# Reshaping a nanobody's interface with a bacterial oxidoreductase

The target was an oxidoreductase from Magnetospirillum gryphiswaldense.

Target sequence: MSRVRLFMAASVDGYIATADGCLDWLEPYDGSDFGYDRLMAEVEVVVVGRTTFDLIAGFPAWPYPGKRVVVLTHRPLLSPPAGVECHAGDVAALTERLRRQCSADIFIDGGAQTVRAFLDADLIDHLDLFTIPILLGQGIPRFLPSRRRTSLRLADSETMAQGVVRSTYLRP

Starting nanobody sequence: EVKLVESGGGLVQPGGSLRLSCAASGSTFSIYAMGWYRQTPGKQRDLVADIFTDGITNYGDSVKGRFTISRDNTKNTVYLQMNSLKPEDTAVYYCYGMKRGFRAYWGQGTQVTVSS

In silico complex, binder last:
């Protein structure tokens, strides 16, 4: 069964970026790739929201070579790149379709509204969370407010270089 | 912070060859792609070539078959071998690097001029 996965770094106080979206605070901690290459080797499909797609479409290098990309949007892409498709329905229907179509994992790579949609629908199977040893004080939260509590089971944790801690959470 | 330094540009006759280098220094571990864009005056930057850590390469249509990108992971350096150069290849060539977390870095550019 394809796993639906998150892979996110945040400060000790729970922020993924400064309020203005700056990531300069991560630069001292780039001594490890956090296992991203292993993640991508296990992933067949990436799901992103429309705002994230619009951002990465302007990048000099496409971040998901060789992967299917599903963009959550009510407005269809008129000329989508090869391997890019849209989905306008709910995320549970998307997930059920992708699990039937795919043998490898599904990576939810944001934005924050997309992550919340999957969490609210109880669709996340595997969370790799990286705690960076810094307090940002304020910023963009890793998880937006949710209407529900979601229980998780710690499957593994690892102290990494420069005081980074990885925690892998699964379904109870 | 990542710093990118290009070298190897210059003047060459049509049909000639050049090899560009781009060395990355600083926090380079999470760079997943490096490559080259070029820009002629008054135009937007166009993709020339890039290479990913897993070896996937991409080329702009106008340079396919003439240019080859390669990477030396031990030196965090990419190379662009430019063969069969044409006057329309004249441009400033900008190295770039992409880090995870949607972070892009650009070099200051190196001039390539193809002229008799």
């Amino acid at each position: 069964m394809s796993r639906v996965r998150l892979f996110m770094a945040a400060s000790v106080d729970g922020y993924i970026a400064t309020a203005d979206g700056c990531l300069d605070w991560l630069e001292p901690y780039d001594g490890s790739d956090f296992g991203y290459d292993r993640l991508m080797a296990e992933v067949e499909v990436v799901v992103v929201g429309r705002t994230t797609f619009d951002l990465i479409a302007g990048f000099p290098a496409w971040p998901y070579p060789g992967k299917r990309v599903v963009v959550l949007t009510h407005r269809p892409l008129l000329s989508p790149p090869a391997g890019v498709e849209c989905h306008a329905g709910d995320v549970a229907a998307l997930t059920e379709r992708l699990r039937r179509q795919c043998s490898a994992d599904i990576f939810i790579d944001g934005g924050a509204q997309t992550v919340r949609a999957f969490l609210d629908a109880d669709l996340i199977d595997h969370l790799d969370l990286f705690t960076i040893p810094i307090l940002l004080g304020q910023g963009i939260p890793r998880f937006l407010p949710s209407r529900r509590r979601t229980s998780l089971r710690l499957a593994d944790s690892e102290t990494m270089a420069q005081g980074v801690v990885r925690s892998t959470y699964l379904r109870p | 912070e990542v710093k990118l330094v290009e070298s190897g540009g210059g003047l060459v006759q049509p049909g000639g060859s050049l090899r560009l280098s781009c060395a990355a220094s600083g926090s380079t571990f999470s760079i997943y792609a490096m490559g080259w864009y070029r820009q002629t005056p008054g135009k937007q930057r166009d993709l020339v070539a890039d290479i990913f850590t897993d070896g996937i390469t991409n080329y702009g249509d106008s340079v396919k078959g003439r240019f080859t990108i390669s990477r030396d992971n031990t030196k965090n350096t990419v190379y662009l071998q430019m063969n069969s150069l044409k006057p329309e290849d004249t441009a400033v060539y900008y190295c770039y690097g992409m880090k995870r977390g949607f972070r892009a870095y650009w070099g200051q550019g190196t001039q390539v001029t193809v002229s008799s």

All structures were computer models, and all binding outcomes were predicted from them rather than measured.

## The target's P60 loop and the surrounding surface

Round 1 tried Y96R in the binder's CDR3 (numbering is sequential along each chain), and it underperformed the starting design in silico. Y96 had rested against P60 and A61 in a target loop, whereas the arginine variant could not be placed reliably. A flexible, charged side chain probably suited this small nonpolar patch less well than a ring did. The starting design remained the parent, the best design so far.

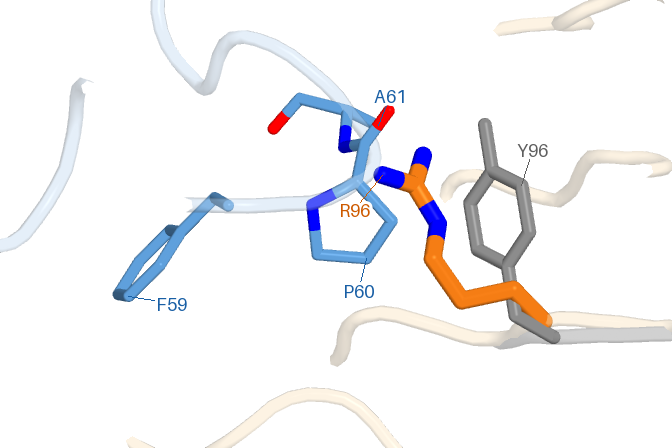
Y96R overlaid on the parent's pose, with the old side chain in gray, the new one in orange and target F59, P60 and A61 in blue. Each close-up shows one of several predicted models, with close polar atoms joined by dashes; some don't hold up in repeat predictions, and the text doesn't count them.

Round 2 combined S30N/T53I/A104N, one mutation in each CDR, for a predicted loss. In the parent, binder S30 and T53 only grazed target D30 and D37, respectively, while binder A104 lay against target P60. The variant had no dependable modeled position and was dropped. Asparagine may have crowded the proline, but no single mutation could be blamed.

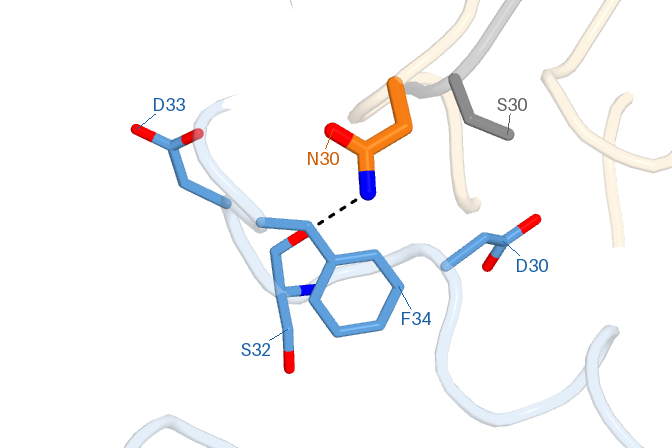
S30N near target D30, S32, D33 and F34.

In round 3, S27N in CDR1 left predicted binding about the same. The serine had brushed target E27 and D30, and the asparagine hydrogen-bonded to the E27 backbone. Such a bond may merely replace one with water, which could explain the lack of benefit. The parent was kept.

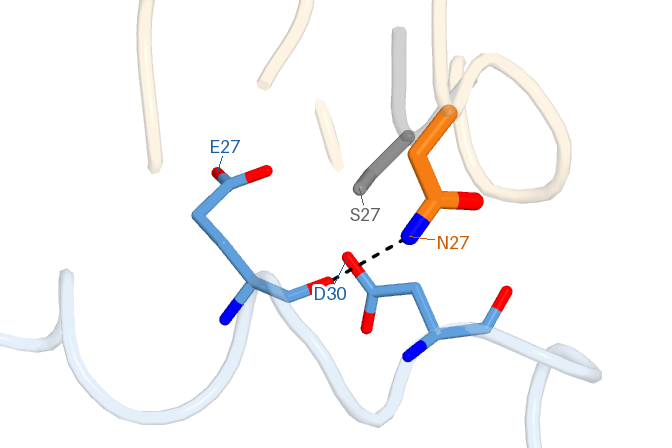
S27N beside target E27 and D30.

Round 4 paired mutations in CDR2 and CDR3, D50N/Y96D, and predicted binding was weaker. Binder D50 had scarcely reached target P60 and A61, while Y96 covered them. The variant yielded no trustworthy pose and was discarded. Trading the ring for a short acid was a plausible cause, although D50N may have contributed.

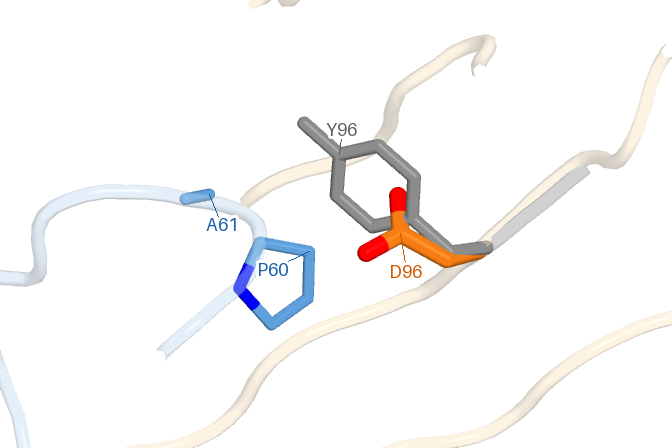
Y96D overlaid on the parent's pose, with target P60 and A61.

Y96I, tested alone in round 5, was predicted to be harmful. With the tyrosine's packing against target P60 and A61 removed, the binder's placement was again uncertain. Isoleucine is nonpolar but branched, so hydrophobicity alone seemed insufficient here. The parent kept its tyrosine.

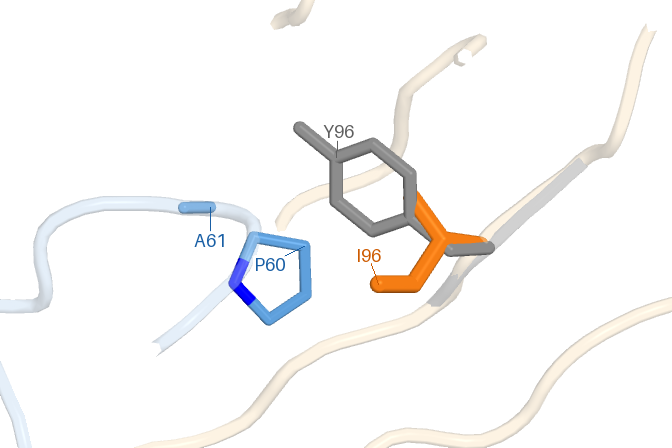
Y96I superimposed on the parent's pose, next to target P60 and A61.

Round 6 introduced D50F/R100K, which underperformed in silico and was set aside. In the parent's CDR3, R100 leaned on target Y36 and formed a salt bridge with D37, both in a helix. Lysine keeps the charge but lacks arginine's flat, hydrogen-bonding head, and D50F added bulk near target P60 and A61. Without a reliable model of the variant, contacts could not show which mattered.

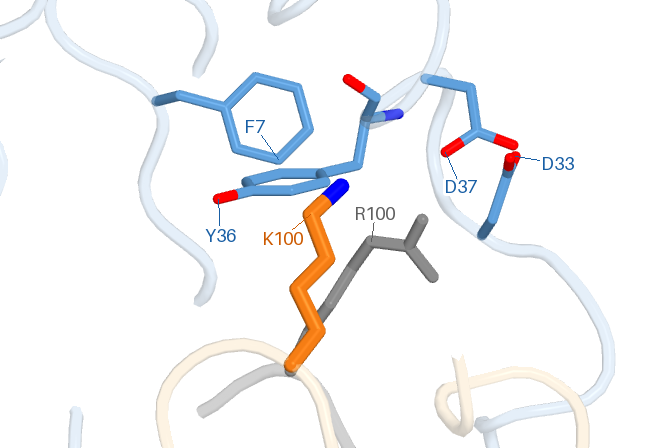
R100K laid onto the parent's pose, with target F7, D33, Y36 and D37.

Round 7 tested Y96W and gave a predicted gain. Tryptophan sat against target P60 and A61 as tyrosine had, and new packing appeared between binder S27 and target E27, binder F29 and target D30, and binder M98 and target P63. Taken with the arginine, aspartate and isoleucine variants, this suggested a preference for an aromatic face, a common partner for proline. The variant became the parent.

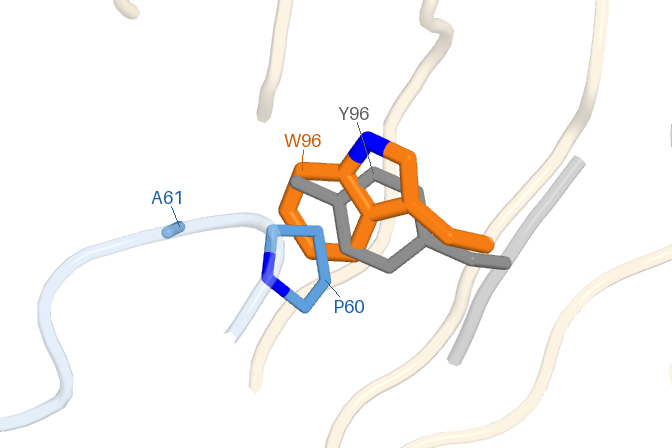
Y96W beside target P60 and A61.

## CDR2 and the tip of CDR3

In round 8, F52Y/F102G was predicted to be harmless but brought no gain, so the parent stayed. In CDR2, F52 had touched target P65; tyrosine kept that contact, packed against target W62 and hydrogen-bonded to its backbone. In CDR3, F102 had nestled among target T52, L55, I56, F59 and D109, whereas glycine only skimmed F59. A benefit at one site may have offset a cost at the other, though neither was tested alone.

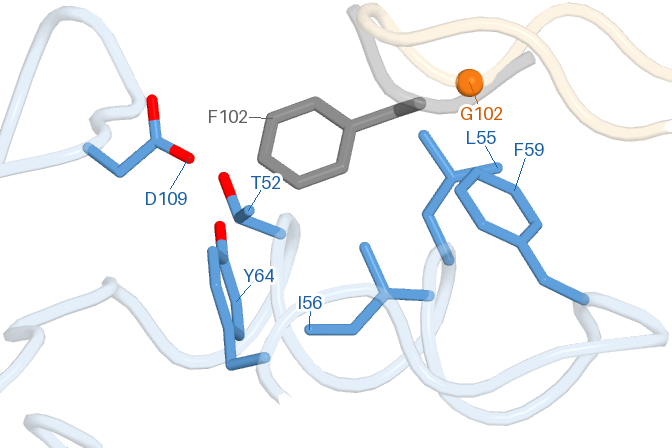
F102G among target T52, L55, I56, F59, Y64 and D109.

Round 9 brought together F52Y/T53K/G101T, which outperformed the parent in silico and replaced it. Binder Y52 again bonded to the backbone of target W62, this time with binder F102 intact. T53 had lacked a steady partner, but lysine formed a salt bridge with target D37. G101 had hardly met target L23, while threonine packed against both L23 and L26.

Each change made chemical sense: a hydroxyl for a backbone group, a positive charge for an acid, and some bulk for the leucines. The credit belonged to the set, which also cost some contacts, including the hydrogen bond from binder framework residue Y37 to the target's P60 backbone.

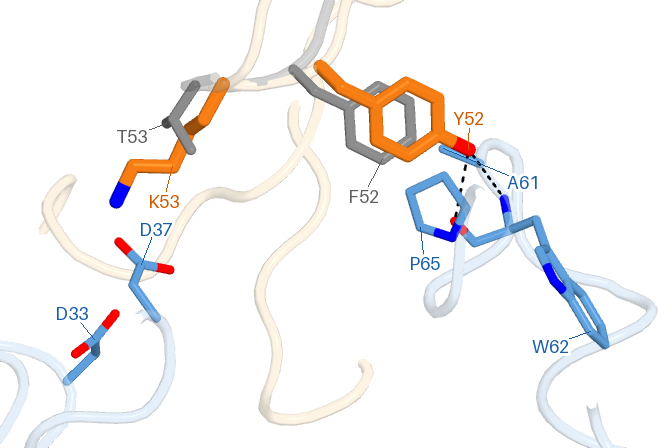
F52Y and T53K with target D33, D37, A61, W62 and P65.

Round 10 tried Y52R/Y105F, and the predicted loss was large. Arginine still reached target P65 but gave up the packing and backbone hydrogen bond at W62. In CDR3, phenylalanine lacked the hydroxyl through which Y105 had bonded to target E27. Binder Y32 also lost its hold on target A61. Either tyrosine, or both, may have been important, and the parent retained them.

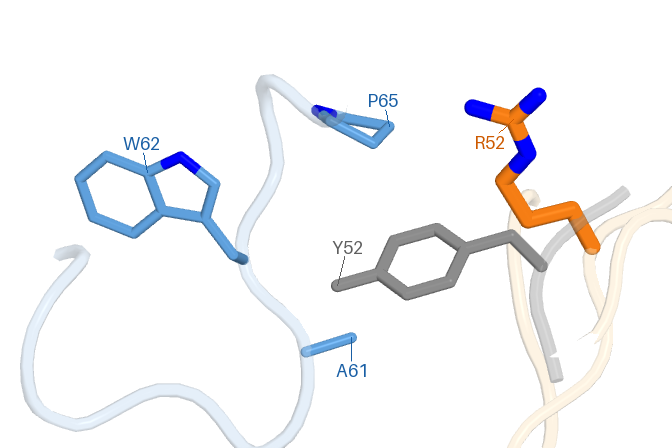
Y52R near target A61, W62 and P65.

## CDR1 and the acidic stretch around target D30

With F29A/W96Y in round 11, predicted binding was stronger, and both mutations were carried forward. In CDR1, F29 had spread across target D30, G31, S32 and D33; alanine kept only the packing and backbone hydrogen bond with D30. The restored Y96 still met target P60 and A61. Binder Y37 regained its bond to the P60 backbone, and binder I56 packed against target P65.

A bulky nonpolar ring may have been a poor match for the target's acidic loop, although the pairing left this unproven. Since tryptophan had earlier outperformed tyrosine in silico, the reversion could not be assumed to help.

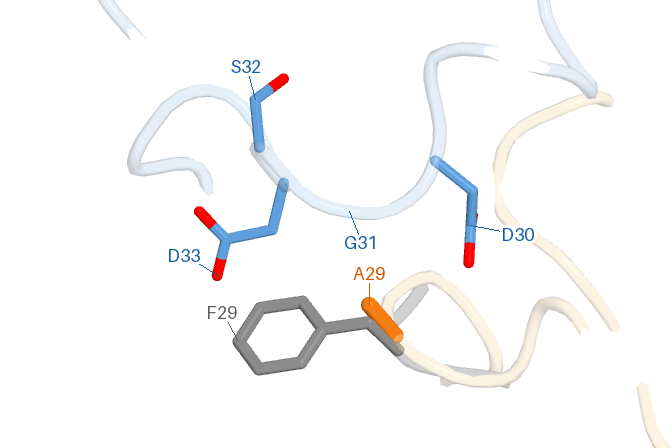
F29A alongside target D30, G31, S32 and D33.

Round 12 made S30L/M34R in CDR1, a pair that was predicted to be helpful and was adopted. Binder S30 had hydrogen-bonded to target D30, whereas leucine lay against D30 and D33. Binder A29 shifted from target D30 to S32, and binder K53 added packing against target D37. Neither methionine nor arginine at binder position 34 had a steady target contact. A resettled loop or added positive charge near an acidic surface might have helped, but the contacts did not resolve this.

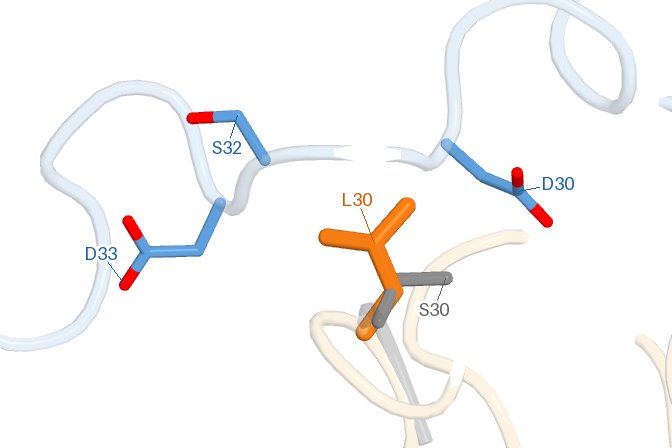
S30L with target D30, S32 and D33.

L30F, in round 13, performed about as well as the parent in silico. Phenylalanine kept the contact with target D30 and exchanged D33 for F34, while binder A29 moved back from target S32 to D30. The larger side chain apparently traded contacts without adding much, and leucine stayed.

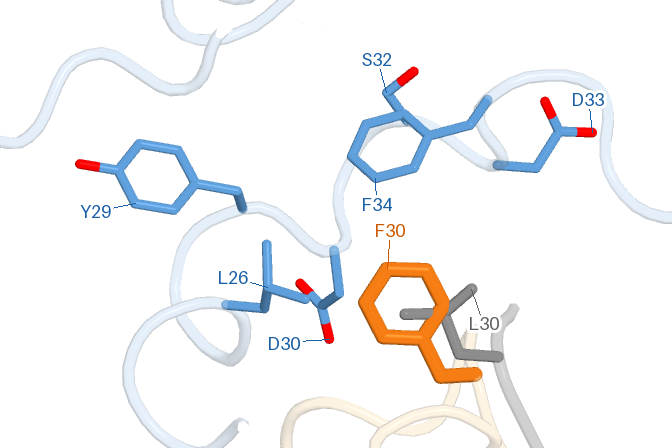
L30F amid target L26, Y29, D30, S32, D33 and F34.

Round 14 restored two starting residues with L30S/T101G, producing a predicted loss. Serine recovered a hydrogen bond to target D30 but lost leucine's packing. Binder T101 had been touching target L26 and bonding to E27, while glycine made only glancing contact with L23. Reduced packing or a more flexible CDR3 could have been responsible, and the two mutations' effects were not separable. The parent was unchanged.

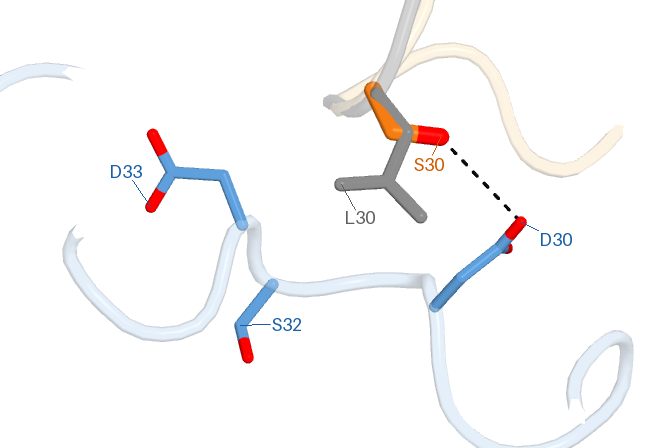
L30S next to target D30, S32 and D33.

Round 15 tested Y32R/D54S, in CDR1 and CDR2, and predicted binding was far weaker. Binder Y32 had lain along target A61, W62 and P63, hydrogen-bonding to the A61 backbone. Arginine instead formed salt bridges with target D33 and D37. D54S removed only a faint contact with target P65, so losing the tyrosine was the likelier cause, though it was not isolated. The new charge pairs apparently could not compensate, and the variant was dropped.

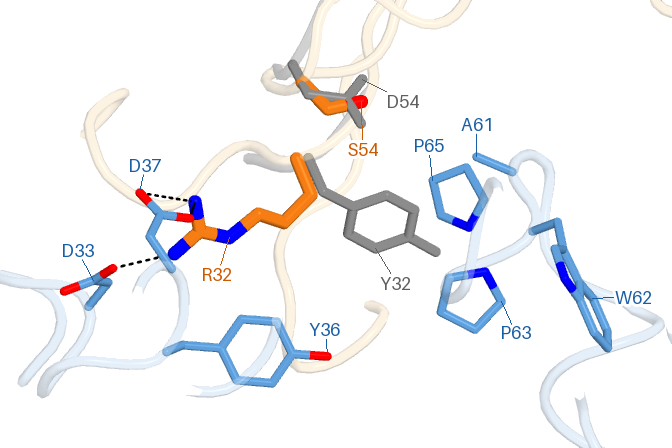
Y32R and D54S with target D33, Y36, D37, A61, W62, P63 and P65.

## The interface as a whole

The best design came from round 12 and far outperformed the start in silico. It carried F29A/S30L/M34R/F52Y/T53K/G101T, with position 96 back at tyrosine.

Final nanobody sequence: EVKLVESGGGLVQPGGSLRLSCAASGSTALIYARGWYRQTPGKQRDLVADIYKDGITNYGDSVKGRFTISRDNTKNTVYLQMNSLKPEDTAVYYCYGMKRTFRAYWGQGTQVTVSS

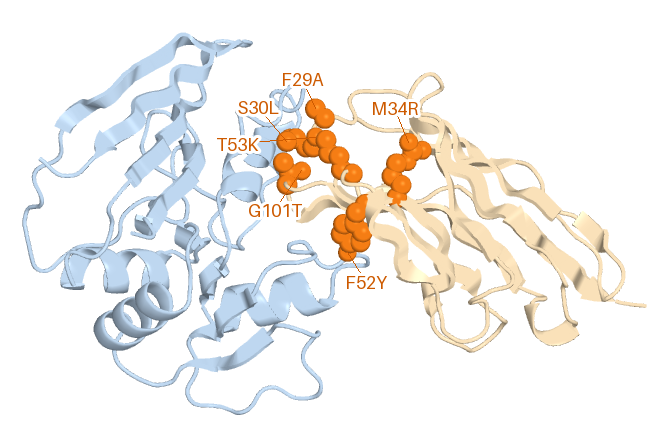
The final complex, with the target in pale blue, the binder in pale orange and side chains that differ from the start as orange spheres.

The predictions favored aromatic residues around the target loop from F59 to P65. Binder position 96 did best with tyrosine or tryptophan, while M98, A104 and framework W106 also surrounded target P60. Binder Y32, Y37 and Y52 each combined ring packing with a hydrogen bond to that loop's backbone.

Along the acidic surface, the favored design placed binder K53 against target D37, binder K99 against target E27 and D30, and the hydroxyl of binder Y105 at E27. Binder R100 rested on target Y36, and binder T101 and F102 covered the target's leucines. In CDR1, the models favored a design with a small residue at 29 and leucine, or equally phenylalanine, at 30. Many of these preferences came from combined mutations, and some positions were never varied.

The predictions argued against nonaromatic residues at binder position 96 and against combinations that put arginine in place of Y32 or Y52. Positive charge fared best where it was added without displacing an aromatic contact.